Side-chain substitutions in a minibinder against a bacterial heptose phosphatase

The starting design is a helical minibinder of 65 residues that lays its first helix across the bacterial enzyme D,D-heptose 1,7-bisphosphate phosphatase. Its structures and the outcomes below come from computation, and nothing has been measured in an assay.

Target sequence: MKRPVVFLDRDGTINEEVGYLNHLSRFRLLPRAAEGIRLLKEAGFAVVVITNQSGIARGFFPKTLVEEVHALMQELLAREGATLDGIYYCPHHPDEGCYCRKPRPGLVERAAQELGLDLCRAYVVGDRFTDLQLAKNINAKGVLVLTGYGRGEHLYYLPRLGLKPDLVAEDLFEAAQKIISHENLNR

Starting binder sequence: MKITKEEFLYLFSRFVRDESGGKLTEEAVKKAVQEILKLFPENTEEELYEAYKKYYEDLKEILGI

The predicted pose of the binder on its target:
């Protein structure tokens, strides 16, 4: 059977939001991020990272840095018993009109095909409006975390866009708890 | 409704960070004003540039410049 899935944003959800992360020394896991991922994995979810990395096309950092950041992320998570089922990123400038930049569903569709995911039981977790719009675009549940940009998005941006998250959580660990509870109540 | 100070400071700085990495270039400022106008149709472009001038020091502090 295909697995239920949680799609995670990277910056501001898993690791500290620092703007354009242009050096490995600036990468730090958020305090409870690994624990949240481990909880989701233990509950039977596939956990897949979907991240926009326009800093590549903007010339702020090379693609090789993004690959090094993702290797470091996986190593730090593994030290806390957490693993990811996949990591997908869009390297494009917003103006290029690509299909893979969130909130367009291209990376989600690729992940689902490659990993055998059940998009009928999908959640998208992030700290920005784009993650909630992605959730709507793929008919998934949207979860706003209040880390990173999340508090400001919740107070000042989402209301003006008419976007309501299905769940709101203080961080990725609380998001994991709420997702598991939500999935149990709907099954 | 017209934009509040808190909404302006958050959204303007957010759009500038997205566009330029936090630098107040002419292009980033123009983009931020344009994006805000889409959300706040009761405001005018002139009002938003006046808010930018009025809150310039606050924006520099928020952006770390």
């Amino acid at each position: 059977m295909k697995r239920p899935v949680v799609f995670l944003d990277r910056d501001g959800t898993i690791n500290e939001e620092v703007g354009y992360l242009n050096h490995l020394s600036r990468f730090r896991l958020l305090p409870r991020a690994a624990e949240g991922i481990r909880l989701l994995k233990e509950a039977g979810f596939a956990v897949v990272v979907i991240t926009n990395q326009s800093g590549i096309a903007r010339g702020f950092f090379p693609k090789t840095l993004v690959e090094e950041v993702h290797a470091l992320m996986q190593e730090l998570l593994a030290r806390e018993g957490a693993t990811l089922d996949g990591i997908y990123y869009c390297p494009h400038h917003p103006d290029e009109g690509c299909y893979c930049r969130k909130p367009r569903p291209g990376l989600v569709e690729r992940a689902a095909q490659e990993l055998g995911l059940d998009l009928c039981r999908a959640y998208v977790v992030g700290d920005r409006f784009t993650d909630l719009q992605l959730a709507k675009n793929i008919n998934a549940k949207g979860v706003l975390v209040l880390t990173g940009y999340g508090r400001g998005e919740h107070l000042y941006y989402l209301p003006r866009l008419g976007l309501k998250p299905d769940l709101v959580a203080e961080d990725l660990f609380e998001a994991a708890q709420k997702i598991i509870s939500h999935e149990n109540l709907n099954r | 409704m017209k934009i509040t100070k808190e909404e302006f400071l958050y959204l303007f700085s957010r759009f500038v960070r997205d566009e330029s990495g936090g630098k107040l270039t002419e292009e980033a400022v123009k983009k931020a004003v344009q994006e805000i106008l889409k959300l706040f149709p009761e405001n005018t472009e002139e009002e938003l540039y006046e808010a930018y001038k009025k809150y310039y020091e606050d924006l520099k502090e928020i952006l770390g410049i």

One end of this helix, from E6 to F15, rests on the target's helical residues F129, Y149, G152, E153, Y156, Y157 and R160. At the other end, the binder's R17 touches the target's Y149, while D18 and E19 reach target loop residues Y20 and R128 and the helical R58. The binder's L39, in the second helix, and F40, in the following loop, lie against the target's R160. Each round modifies the running best, initially this design, and is compared with it.

The first round examines F15L, in the first helix. Predicted binding is diminished by it. The phenylalanine lies against the target's Y157, which leucine only grazes, and although the binder's Y10 gains contact with that residue, the shorter side chain probably covers its ring less well. F15 stays.

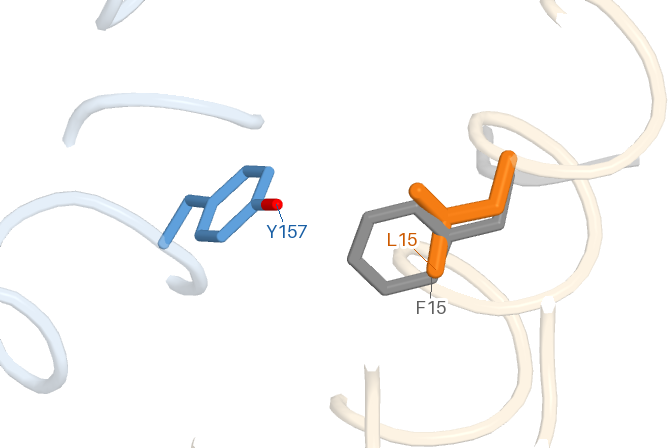
F15L beside target Y157, with the old side chain gray, the new one orange and target residues blue. Here and below, any dashes link polar atoms that lie close in one sampled model; the discussion ignores those that don't recur across predictions.

Set against the running best, the A51L variant is expected to bind tighter, and it is carried forward. Neither residue at this third-helix position makes steady contact with the target, so the interface offers no explanation. The larger hydrophobic side chain may improve the binder's own packing.

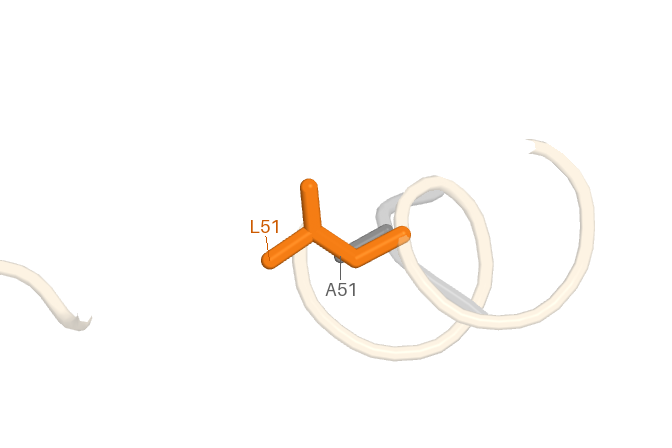
A51L, with no target residue close enough to draw.

Applied to this binder, R14Y is predicted to be highly detrimental. The arginine, midway along the first helix, forms a salt bridge with the target's E153 and touches F129, Y149 and Y157, despite the like charge of R128 nearby. Tyrosine contacts R128, F129 and Y157 but cannot form the bridge, and the binder's D18 loses its own bridge to R128. Aromatic bulk seems a poor exchange for these charge pairs, and R14 is retained.

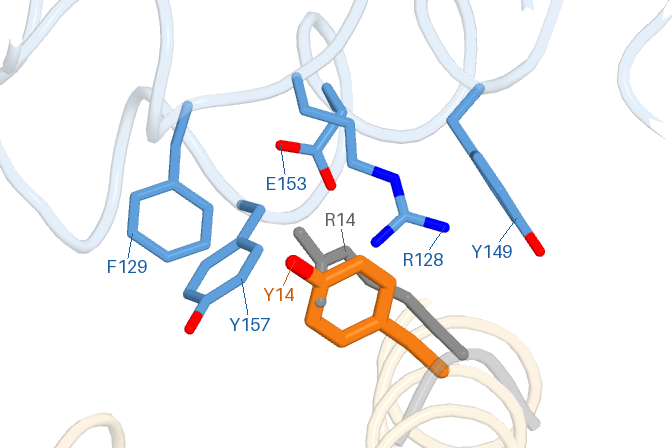
R14Y among target R128, F129, Y149, E153 and Y157.

The next round tests E19K, which greatly diminishes modelled binding and is discarded. Both residues make a backbone hydrogen bond to the target's R58, though in the variant the binder's R14 loses contact with Y149. Reversing the charge beside a target arginine may be unfavourable, but the contacts do not establish the cause.

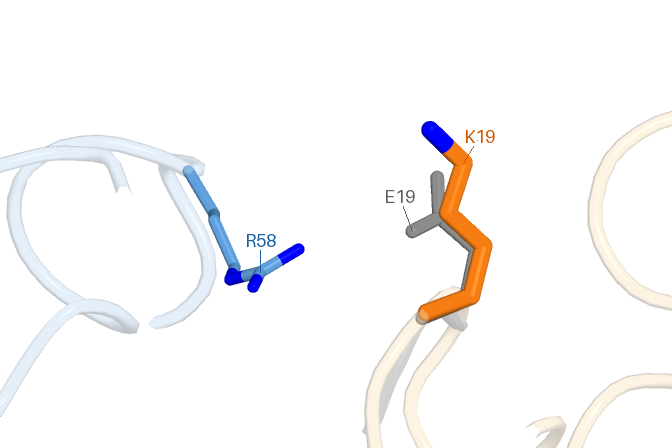
E19K beside target R58.

With E61K, the variant is computed to bind tighter and becomes the running best, now carrying L51 and K61. This third-helix position has no steady target contact before or after. Any benefit is presumably indirect, perhaps through the binder's overall charge or helix stability.

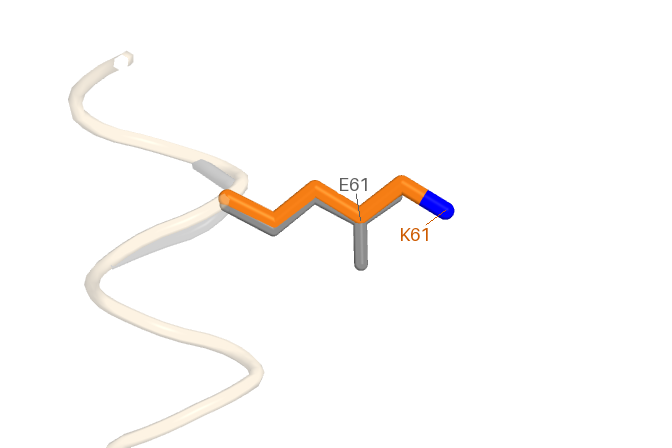
E61K, with no target residue near enough to be shown.

R14K is predicted to be very damaging to binding. Lysine keeps the positive charge, still close to the target's R128, and still touches Y149 and Y157, but it loses F129 and the salt bridge to E153. Charge alone is apparently insufficient: the reach and broad guanidinium group of arginine may be needed to engage the glutamate. The running best keeps R14.

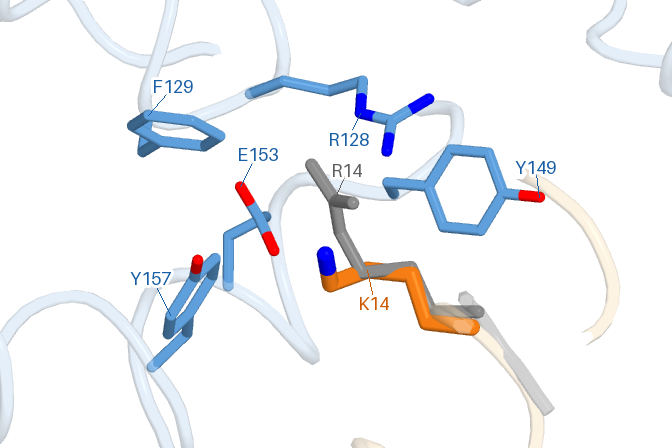
R14K with target R128, F129, Y149, E153 and Y157.

Here Y10K is examined, and predicted binding falls sharply. The first-helix tyrosine rests against the target's Y149, G152, E153 and Y156, hydrogen bonding to the backbone of Y149 and to both backbone and side chain of E153. The lysine variant cannot be placed reliably on the target, so its contacts are unknown. A flexible charged chain probably cannot replace this ring and hydroxyl, and Y10 remains.

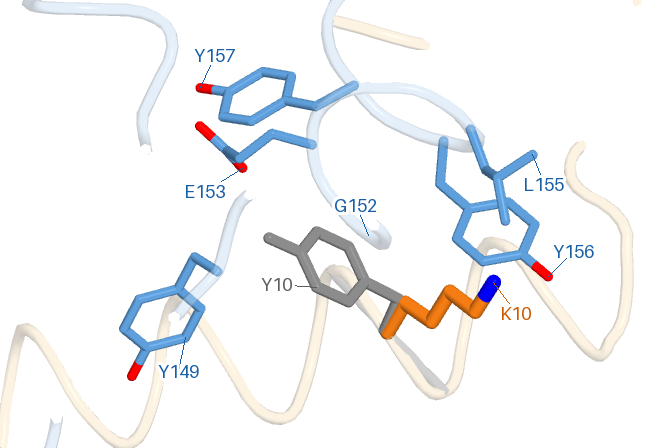
Y10K overlaid on the earlier design's pose, with target Y149, G152, E153, L155, Y156 and Y157.

A variant combining E7M and E19D is expected to bind more weakly than the running best and is dropped. Methionine keeps the contact with the target's Y156 but gives up the salt bridge to R160, while aspartate preserves the backbone hydrogen bond to R58. The binder's M1 and L39 make new contacts with R160, without a net gain. The effects of the two substitutions cannot be separated.

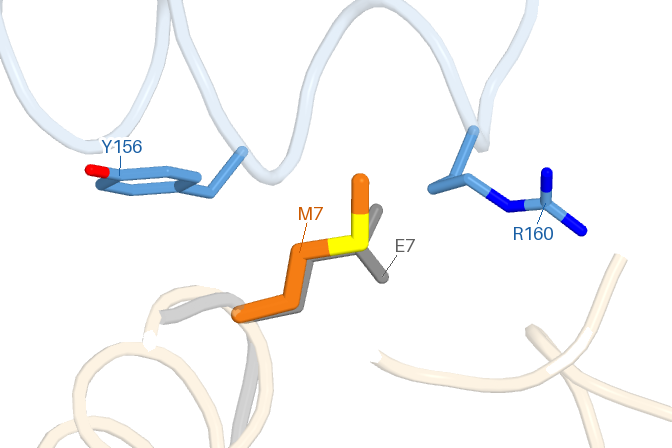
E7M with target Y156 and R160.

In this binder, R14M is predicted to be detrimental, though less so than tyrosine or lysine. Methionine lies against the target's R128, Y149 and Y157, and its neutrality may ease repulsion from R128. Like the other replacements, however, it makes no salt bridge to E153, which points to that bridge as the common loss. Arginine is again kept.

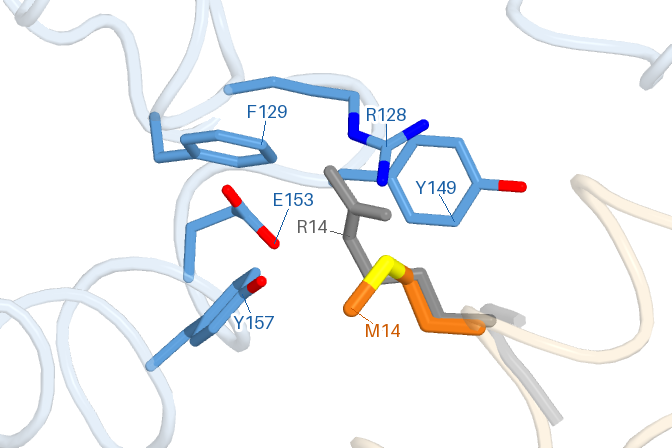
R14M surrounded by target R128, F129, Y149, E153 and Y157.

The following round takes up D18N, near the end of the first helix. It reduces modelled binding and is not adopted. Asparagine retains the backbone hydrogen bond to the target's Y20 but loses the one to R58 and the salt bridge to R128. Since the side chains are similar in size, the negative charge is probably what suits this arginine-rich patch.

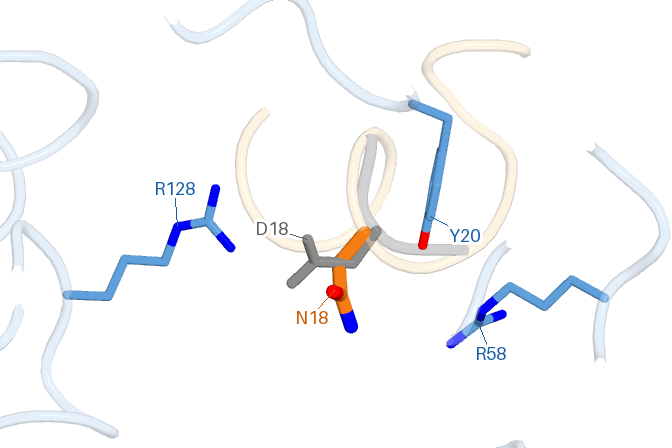
D18N with target Y20, R58 and R128.

With E6V and E19Y together, the variant is computed to bind far more weakly, and both are rejected. Valine still touches the target's Y156, and tyrosine keeps the backbone hydrogen bond to R58. Elsewhere the binder's R17 gains a backbone hydrogen bond to Y20, but Y10 loses its hydrogen bond to Y149 and R14 its contact with that residue. The helix may sit differently, though neither substitution can be blamed alone.

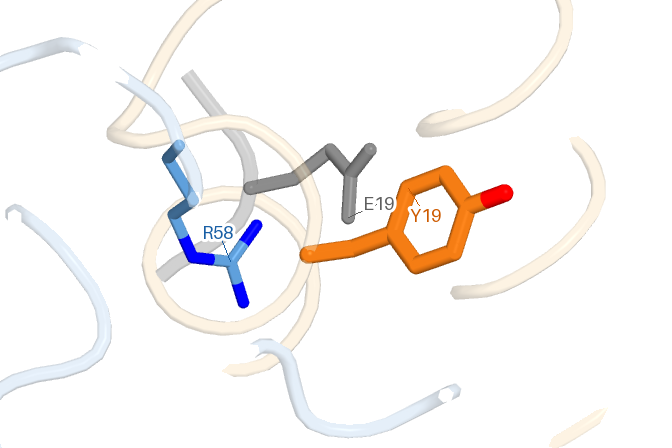
E19Y next to target R58.

The pair L39Y and F40M is predicted to be unfavourable for binding. Tyrosine meets the target's Y157 and L161, as leucine does in the running best, and methionine takes over the phenylalanine's contact with R160. The binder's M1 and K2 even add backbone hydrogen bonds to R160, and R14 touches R128. These contacts leave the decline unexplained, and the pair is set aside.

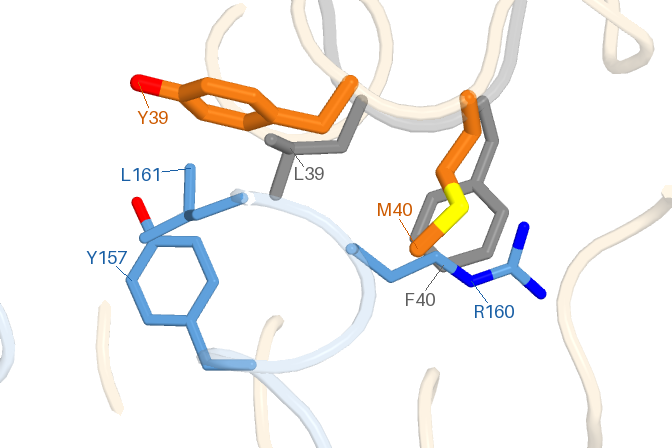
L39Y and F40M with target Y157, R160 and L161.

Next comes Y10F, by which predicted binding is severely diminished. The ring still rests on the target's Y149, G152, E153 and Y156, but without the hydroxyl its hydrogen bonds to Y149 and E153 vanish, and the binder's R14 also packs less closely with E153. So small a change suggests that the hydroxyl anchors the ring, and tyrosine is kept.

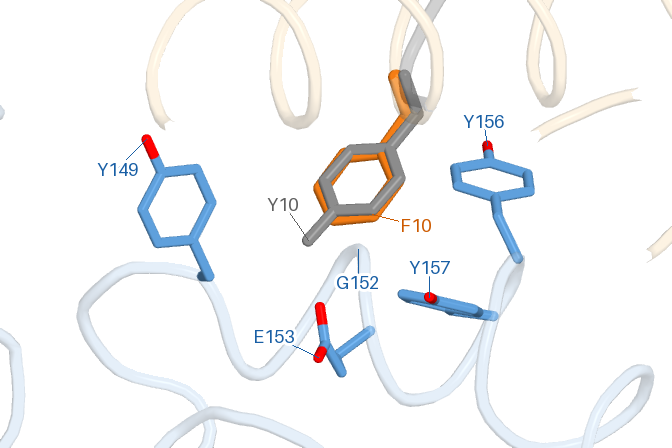
Y10F among target Y149, G152, E153, Y156 and Y157.

Compared with the running best, the R17W variant is expected to bind much more weakly and goes no further. The arginine only brushes the target's Y20 and Y149, whereas tryptophan lies against G19. Lost contacts hardly account for so large an effect; the rigid indole may fit poorly against the target's backbone here.

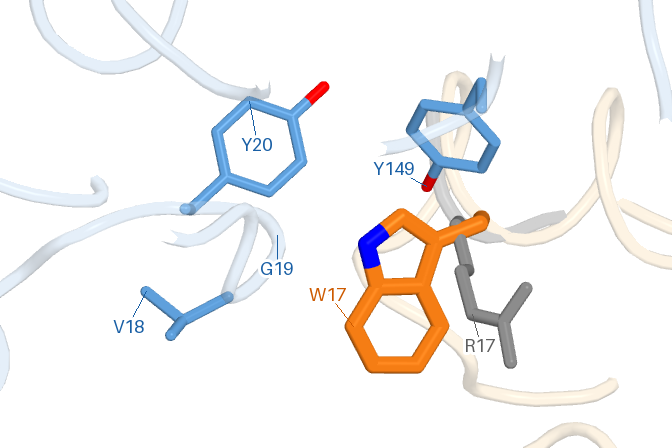
R17W with target V18, G19, Y20 and Y149.

E6P, early in the first helix, is predicted to harm binding. Proline touches the target's Y156 just as glutamate does, so the contacts give no reason. The loss of a long, charged side chain or a constraint on the backbone could be responsible. E6 stays.

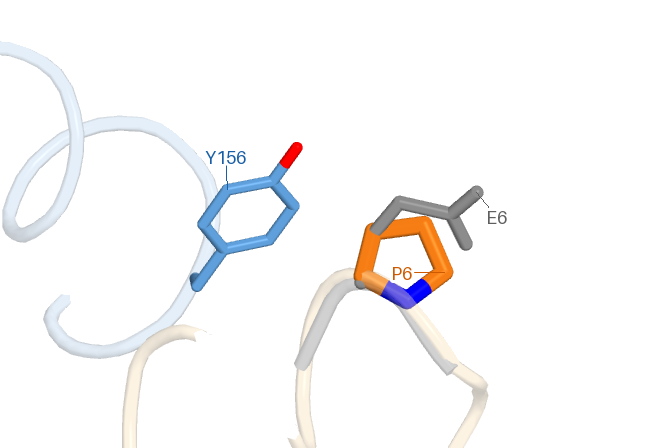
E6P beside target Y156.

The next round combines E7A with L39V, and modelled binding is enhanced. Alanine keeps the contact with the target's Y156 while surrendering the salt bridge to R160. Valine holds on to Y157 and L161 and adds both packing and a backbone hydrogen bond with R160, which now forms a salt bridge with the binder's loop residue E42. The binder's R14 packs less against E153 but keeps its bridge. Smaller side chains may let R160 settle against the second helix and loop, although credit cannot be divided between them. Both enter the running best.

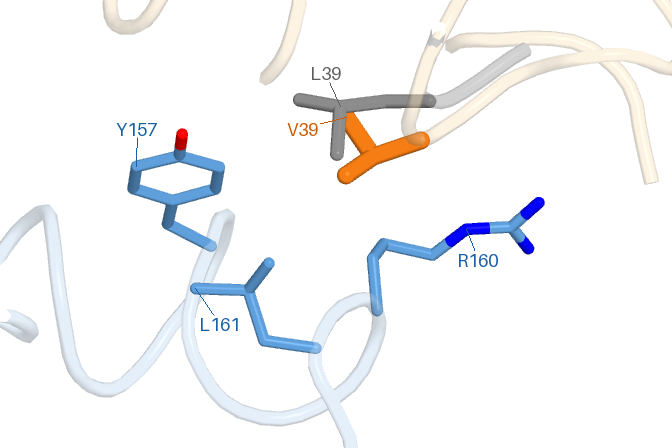
L39V with target Y157, R160 and L161.

On this new background, the E6V variant is computed to bind more weakly and is dropped. Contact with the target's Y156 persists, again leaving the result unexplained. Valine and proline both lack glutamate's charge and favour helices less, and either difference could matter.

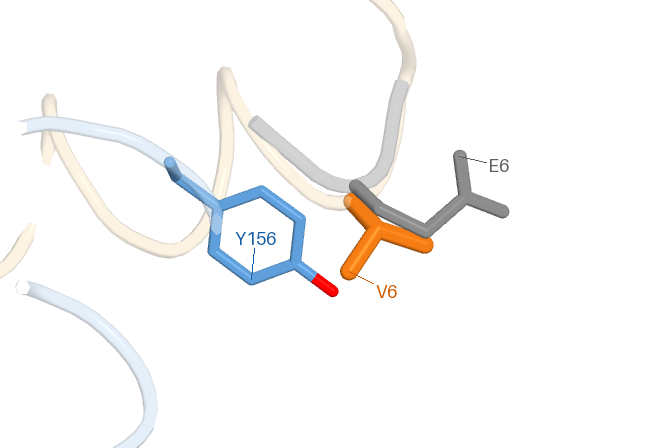
E6V next to target Y156.

Applied together, A7G and L11I are predicted to be detrimental, and neither is kept. Glycine makes only faint contact with the target's Y156, isoleucine still lies against Y157, and the binder's V39 loses L161. Both substitutions tend to weaken a helix, which may loosen this face, but their separate effects are unknown.

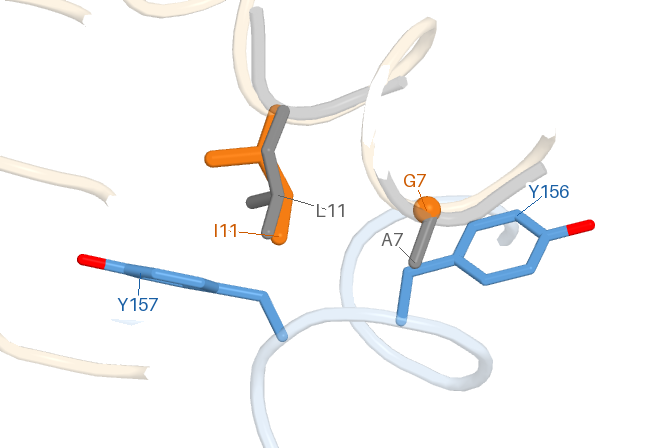
A7G and L11I with target Y156 and Y157.

The best design overall carries E7A, L39V, A51L and E61K. It is predicted to bind far better than the starting design, and its interface is modelled with confidence.

Final binder sequence: MKITKEAFLYLFSRFVRDESGGKLTEEAVKKAVQEILKVFPENTEEELYELYKKYYEDLKKILGI

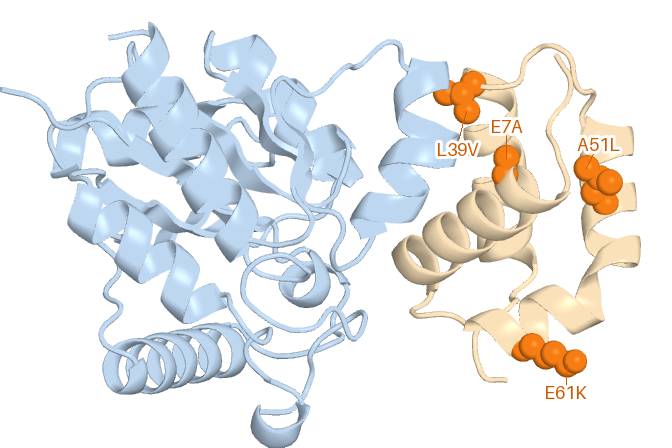
The whole final complex, with the target pale blue, the binder pale orange and side chains that differ from the start as orange spheres.

The predictions favour a binder whose first helix presents tyrosine at position 10, with its hydroxyl bonded to the target's Y149 and E153, arginine at 14 to bridge to E153, and aspartate at 18 to pair with R128. Phenylalanine at 15, alongside leucine at 11, covers the target's Y157. Alanine at 7 with valine at 39 is favoured around the target's Y156, R160 and L161, with the binder's F40 and E42 also engaging R160. Away from the interface, leucine at 51 and lysine at 61 each help.

The predictions argue against even conservative replacements at binder positions 10, 14, 15 and 18, and against tryptophan at 17, lysine at 19, and proline or valine at 6. Arginine at 17 and glutamate at 6 and 19 remain preferred, although their contacts do not show why.